Design review of a minibinder for a gamma-butyrobetaine hydroxylase-like N-terminal domain-containing protein

A tryptophan on a helix stood out as the only aromatic residue in a site otherwise built from strands and loops. It belonged to the target, a gamma-butyrobetaine hydroxylase-like N-terminal domain-containing protein.

Target sequence: MNLPEEIRLNSEHDLLKIRYVNQEYHLPAEFLRVYSPSAEVRGHGIGQETLQTGKRTVTITDLEAVGNYALKIVFSDGHDSGLYGWAYLQYLSENQDALWQDYLKRLAIAGETREFDSTPKKSSGCGSGGCHHK

Starting 64-residue minibinder: MKKLRFPYMRIFERDGRLYYLVIDKDGKIYEAWFDDNNLPHMRELKVGEGISAEEYREILREIQ

Predicted starting complex, target first:
């Protein structure tokens, strides 16, 4: 297990900076939020992940060490159920660009955005979703 | 025991045990660890214990 040496928030609380022996990574709060390892995001099994949307302005309100095992991250939208193990944090750090691009693709395919929108989305009434070609 | 809530943390290993040096939002410095029964322990540090005065001021500028 590769442990970070240092973890810090910037003054705006929208960026988590993680330093390892030879490398520093900067992880946006939004990135951490949409890849939260919580059951809400990950679901109960492979392929049951819930696409997180509208998280552009999310910040980190608190960080907490949980045993020798993980970092708990509390987000400004009230999400606090993700325990980020040290190996998972390293995985996110090392794969940030690819994971972010994958997230953006999933948003585009779903017709969703990073912007928070409190107005109800029109649900598809077609069941199988065959009403749209574009 | 107070939960360790912090904008700043260092993680290091000493004699096979993980330790956390944290600076909270009020600028207080703590050393914390979990024992073999996974029970938390914490003690407040002074500037100069585990972190130099120069480092401490630099960190505060970044996180405040």
């Amino acid at each position: 297990m590769n442990l970070p040496e240092e973890i810090r928030l910037n003054s705006e609380h929208d960026l988590l900076k993680i330093r390892y022996v030879n490398q520093e990574y900067h992880l946006p709060a939004e990135f951490l939020r949409v890849y939260s390892p919580s059951a809400e995001v990950r679901g109960h099994g492979i392929g049951q992940e819930t696409l997180q949307t509208g998280k552009r302005t999310v910040t980190i309100t608190d960080l907490e060490a949980v045993g020798n095992y993980a970092l708990k991250i509390v987000f400004s939208d009230g999400h606090d159920s993700g325990l980020y193990g040290w190996a998972y944090l390293q995985y996110l750090s090392e794969n940030q660009d690819a994971l972010w691009q994958d997230y953006l693709k999933r948003l585009a395919i779903a017709g969703e955005t990073r912007e928070f929108d409190s107005t109800p989305k029109k649900s598809s009434g077609c069941g199988s979703g065959g009403c749209h070609h574009k | 025991m107070k939960k360790l809530r912090f904008p700043y943390m260092r993680i290091f290993e000493r004699d096979g045990r993980l330790y956390y040096l944290v600076i909270d939002k009020d600028g207080k410095i703590y050393e914390a660890w979990f024992d073999d029964n996974n029970l938390p322990h914490m003690r407040e540090l002074k500037v100069g214990e585990g972190i130099s005065a120069e480092e401490y001021r630099e960190i505060l500028r970044e996180i405040q």

All structures were computed, and each mutation's effect was inferred from those predictions rather than measured. Each trial mutated the parent, meaning the best binder up to that point.

At the start, the binder's first strand and the loop before it made backbone hydrogen bonds with target Glu5, Ile7, Leu9 and Leu63. Binder Ile11 rested against target Pro4 and the tryptophan, Trp86, while binder Arg10 and Glu62 formed salt bridges with target Glu6 and Arg8, respectively.

In trial 1, Phe34→Gly left predicted binding essentially unchanged, and the parent was kept. The ring, on the binder's third strand, had lain against target Gly67, whereas glycine made no lasting contact. That contact apparently contributed little.

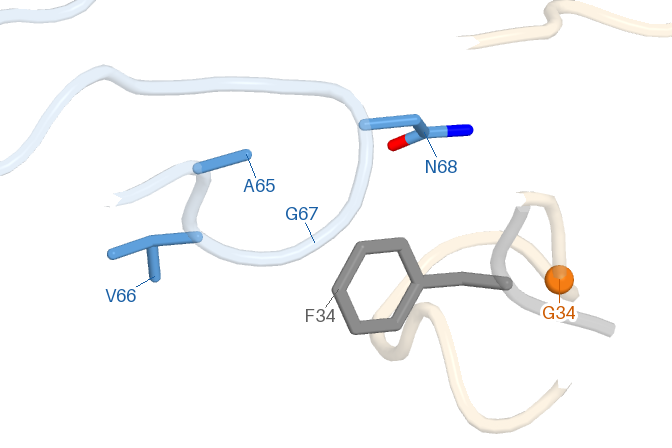
Phe34→Gly beside target Ala65, Val66, Gly67 and Asn68, with the old residue in gray, the new in orange and the target in blue. These views use one predicted model apiece and draw its polar contacts as dashes; the text goes by what most predictions agree on, which may be fewer bonds.

Trial 2 combined Phe6→Ile with Tyr8→Phe, for a large predicted loss. Binder Phe6, in the loop, had nestled against target Leu63, Glu64 and Leu71. Binder Tyr8, on the first strand, had touched target Glu6 and Arg8 and hydrogen-bonded to the former. The variant could not be placed reliably, so the missing ring, the missing hydroxyl or both could have been responsible.

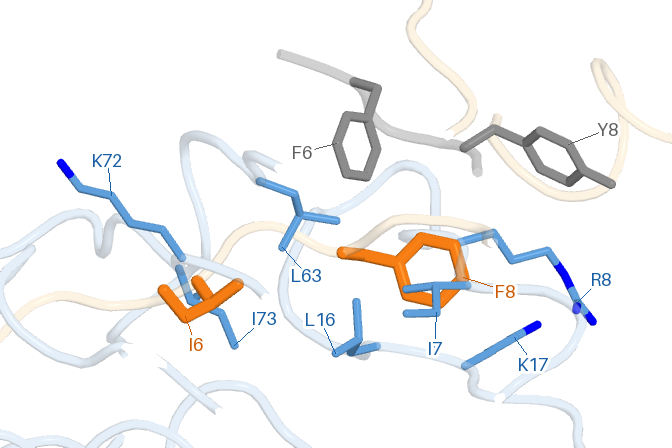
Phe6→Ile and Tyr8→Phe, overlaid on the parent's pose near target Ile7, Arg8 and Leu63.

Met9→Leu and Tyr20→Phe, in trial 3, improved predicted binding and were carried forward. On the first strand, binder Leu9 kept methionine's backbone bond and packing with target Ile7. On the second, binder Phe20 gave up tyrosine's hydrogen bond to the target Gly67 backbone, stayed against target Ala65 and reached Asn68. A less flexible aliphatic chain and a less polar ring may have suited this largely nonpolar patch, but neither was tested alone.

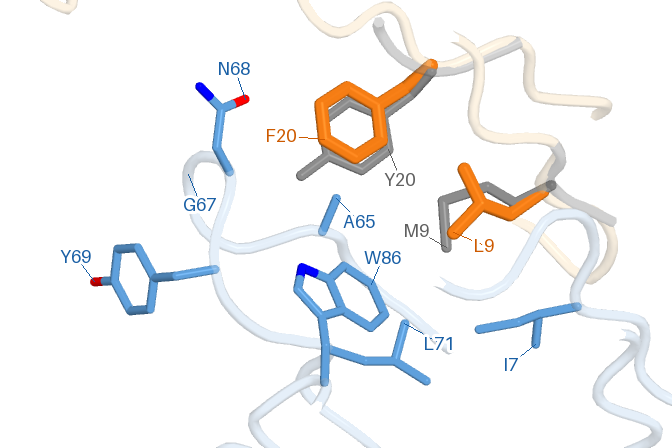
Met9→Leu and Tyr20→Phe among target Ile7, Ala65, Gly67, Asn68 and Trp86.

Trial 4, Arg43→Ile, was predicted to be tolerated but brought no clear gain and was not kept. Neither residue at this fourth-strand position held a target contact. Elsewhere, binder Leu4 gained a backbone bond to target Ala65 and binder Arg5 settled against target Glu64, while binder Phe20 left target Asn68.

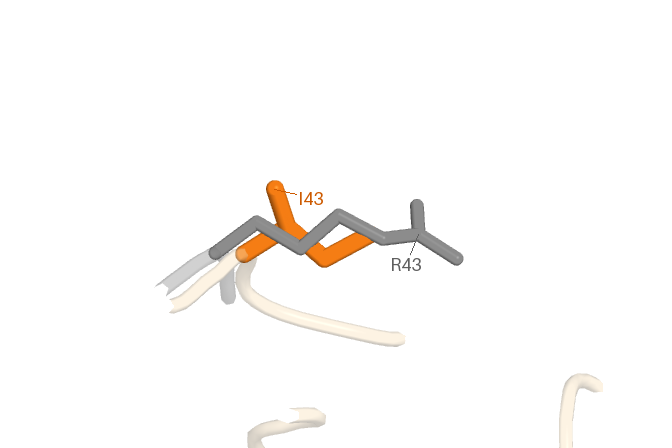
Arg43→Ile, with no target residue near enough to draw.

With Tyr8→Lys and Phe34→His in trial 5, predicted binding was sharply reduced. Binder Tyr8 had engaged target Glu6 and Arg8, and binder Phe34 had covered target Gly67, but no dependable model of the new contacts emerged. The earlier tolerance of glycine at position 34 made the tyrosine's removal the likelier cause.

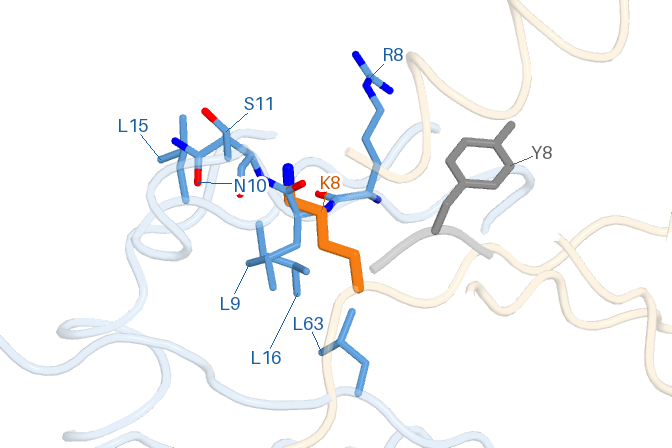
Tyr8→Lys, superimposed on the parent's pose by target Arg8, Leu9 and Asn10.

Trial 6 paired Arg5→Met with Ile63→Leu and was predicted to be very damaging. In the binder's loop, Arg5 had formed salt bridges with target Asp62 and Glu64. Methionine lay against target His13, Thr61 and Asp62 but had no charge to offer. Binder position 63, on the helix, only grazed the target before and after. The lost charge pairing was a plausible cause, though other contacts also went, including that of binder Phe6 with target Leu71.

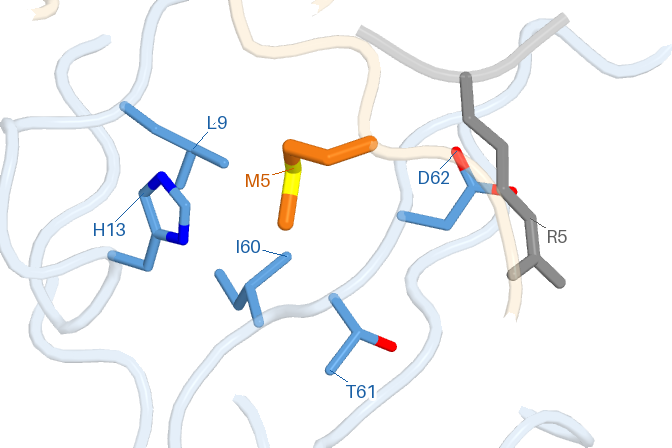
Arg5→Met near target His13, Thr61 and Asp62, with the parent overlaid on the new pose.

Lys3→Tyr and Ile63→Phe gave a large predicted loss in trial 7. Binder Lys3, in the loop, had leaned on target Glu64, and binder Ile63 had brushed target Arg8 through Ser11. The bulkier rings may have been hard to accommodate, but the variant's placement was too uncertain to tell.

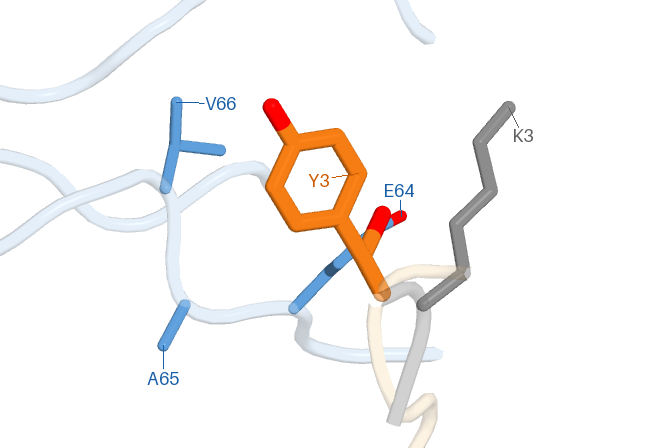
Lys3→Tyr alongside target Glu64, Ala65 and Val66.

In trial 8, Arg5→Tyr and Tyr8→Asp greatly reduced predicted binding, and no trustworthy complex resulted. The pair removed the positive partner of target Asp62 and Glu64 and put an acid where tyrosine had bonded to target Glu6. Either mutation could have been a poor match for these acidic residues.

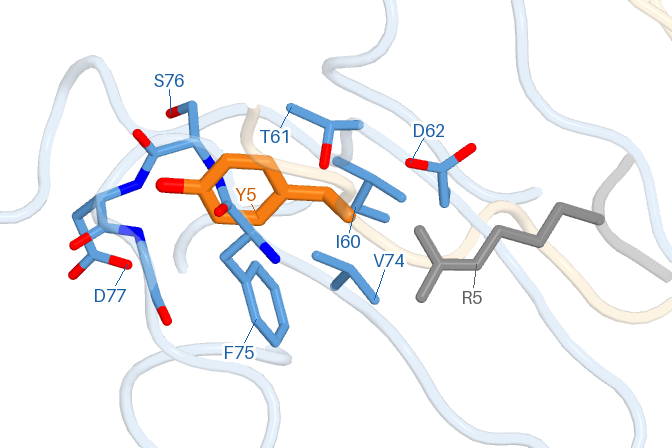
Arg5→Tyr, laid over the parent's pose near target Ile60, Thr61 and Asp62.

Trial 9, Arg5→Ala with Phe6→Gln, produced a predicted loss. Alanine only skimmed target Thr61 and Asp62, without arginine's salt bridges. Glutamine made a backbone hydrogen bond to target Asp62 but lost the bond to Leu63 and all of phenylalanine's packing. Binder Leu9 also shifted its packing from target Ile7 to Leu63. Charged and nonpolar contacts changed together, so their costs could not be separated.

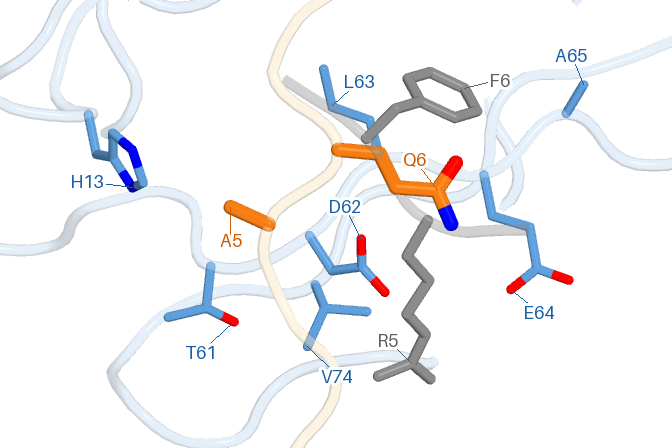
Arg5→Ala and Phe6→Gln with target Thr61, Asp62, Leu63 and Glu64.

Lys46→Pro, in trial 10, was predicted to be advantageous and became part of the parent. This loop position had no stable target contact with either residue. Elsewhere, binder Leu4 gained a backbone bond and packing with target Ala65, and binder Arg5 gained packing with target Glu64. Proline may have helped indirectly by stiffening the binder. Much the same contacts had appeared in trial 4 without benefit, so they were at best a partial explanation.

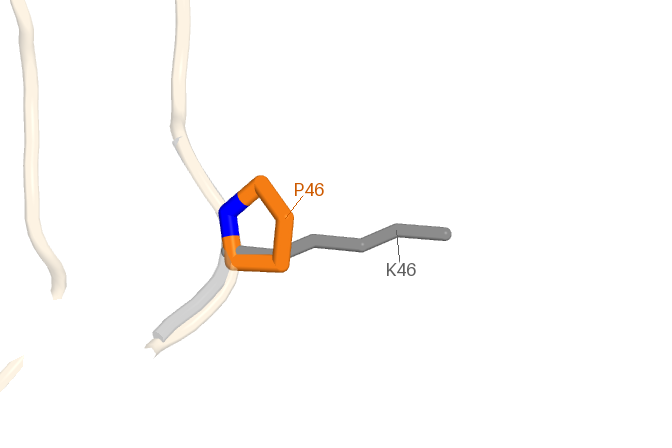
Lys46→Pro, with no target residue within drawing range.

Trial 11 introduced Pro40→Leu and Glu58→Arg, for a predicted gain, and both were retained. Neither position engaged the target before or after, and the only contact change, binder Phe34 leaving target Val66, did not explain the result. Replacing proline restored a backbone hydrogen-bond donor and might have steadied the fourth strand, but the charge reversal on the helix could equally have mattered.

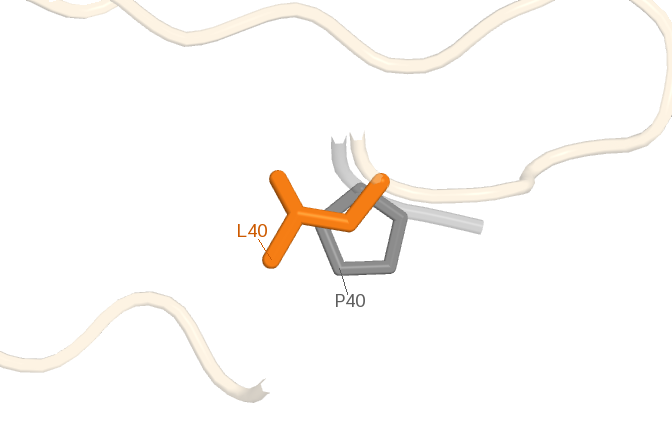
Pro40→Leu, with no target residue close enough to show.

In trial 12, Leu9→Ile and Leu40→Pro were predicted to be strongly damaging. Binder Ile9 kept the backbone bond to target Ile7 but lost the packing, perhaps because isoleucine branches closer to the backbone than leucine or methionine. Binder Lys3 and Leu4 also let go of target Glu64 and Ala65. Position 40 remained out of contact, but restoring its proline undid part of trial 11 and may have shared in the loss.

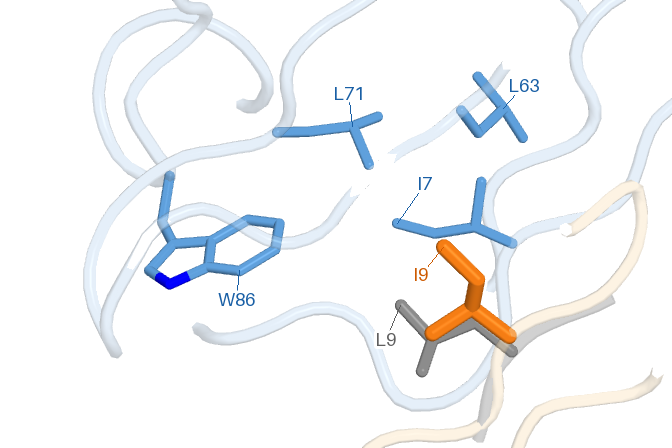
Leu9→Ile among target Ile7, Leu63, Leu71 and Trp86.

Phe6→Trp and Glu62→Gln, in trial 13, left predicted binding much reduced. Tryptophan held on to target Leu63 and Leu71 and reached Ile7, but no longer touched Glu64 or Ala65. On the binder's helix, glutamine kept the backbone bond to target Ser11 while losing the packing with Arg8 and the salt bridges to Arg8 and Lys17. Either the larger ring or the missing negative charge could have accounted for the result.

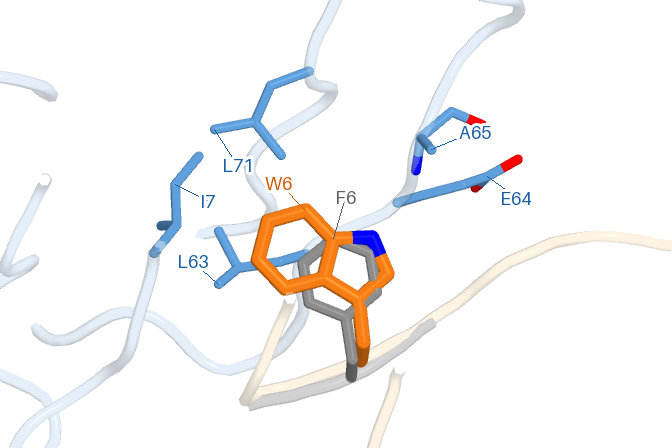
Phe6→Trp with target Ile7, Leu63, Glu64, Ala65 and Leu71.

Trial 14 tested Tyr8→Arg alone, and the predicted loss was large. Tyrosine had lain across target Glu6 and Arg8, whereas the arginine variant found no reliable position on the target. Repulsion from target Arg8 was possible, but variants carrying phenylalanine, lysine or aspartate here had fared similarly, albeit with second mutations. A need for both ring and hydroxyl fitted the whole set better.

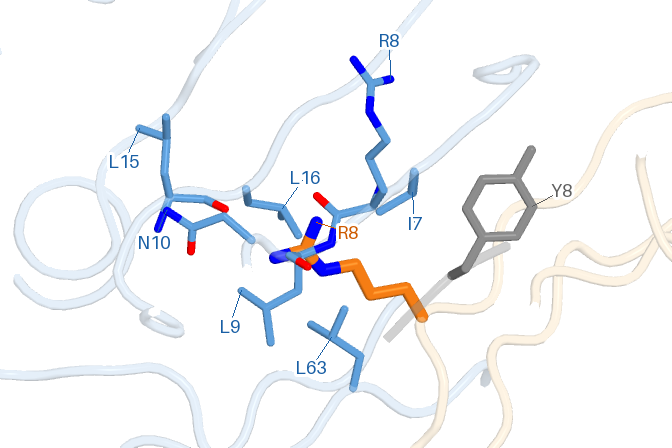
Tyr8→Arg, overlaid on the parent's pose beside target Ile7, Arg8 and Leu9.

After Leu18→Ile in trial 15, predicted binding was about the same, and the parent stayed. Both side chains reached from the second strand to target Leu3 and Asn68, suggesting that this spot accepted either aliphatic shape.

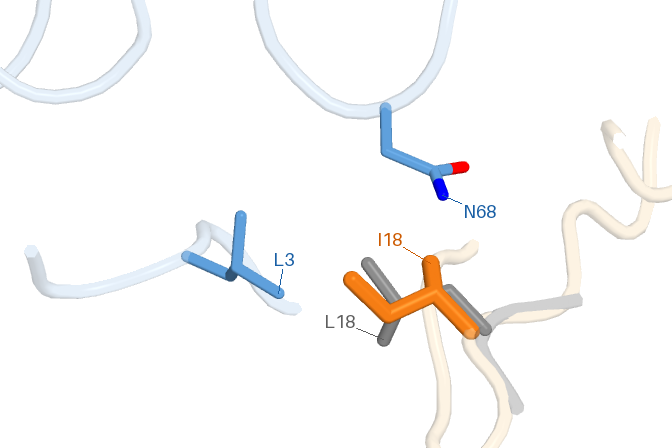
Leu18→Ile next to target Leu3 and Asn68.

Trial 16, Leu4→Phe, was predicted to be highly damaging. Leucine had held the binder's loop to target Ala65 through packing and a backbone bond, while phenylalanine made only glancing contact with target Leu63, Glu64 and Ala65. The ring probably kept the two backbones from pairing.

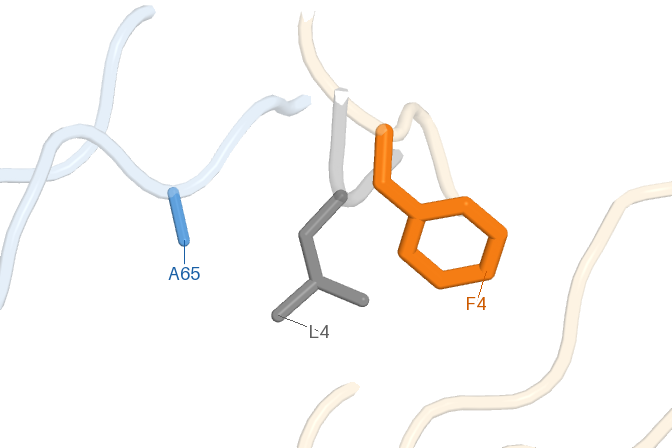
Leu4→Phe beside target Ala65.

The best design came from trial 11 and carried Met9→Leu, Tyr20→Phe, Pro40→Leu, Lys46→Pro and Glu58→Arg. Its interface was confidently modelled, and its predicted binding was greatly improved over the start.

Final sequence: MKKLRFPYLRIFERDGRLYFLVIDKDGKIYEAWFDDNNLLHMRELPVGEGISAEEYRRILREIQ

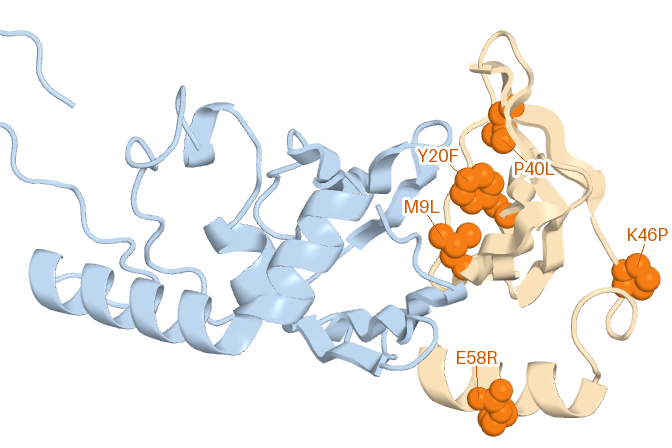
The whole final complex, with the target pale blue, the binder pale orange and side chains that differ from the start as orange spheres.

Overall, the predictions favored a binder whose residues 4 to 11 paired their backbone with target Glu5, Ile7, Leu9, Leu63 and Ala65. Single mutations gave the firmest support to binder Tyr8, across target Glu6 and Arg8, and binder Leu4, against target Ala65. Paired mutations pointed to phenylalanine at binder positions 6 and 20 and leucine at 9 for the nonpolar surface of target Ile7, Leu63, Ala65 and Leu71. They also suggested keeping binder Arg5 opposite target Asp62 and Glu64, and binder Glu62 opposite target Arg8 and Lys17. Binder Ile11 remained against target Trp86 but was never varied.

Binder positions 18, 34 and 43 each tolerated a substitution, and away from the interface the predictions preferred Pro46 and the combination of Leu40 and Arg58. They disfavored replacing Tyr8 or putting phenylalanine at position 4 and, less certainly, removing the charge at 5 or 62, reshaping Phe6 or placing isoleucine at 9.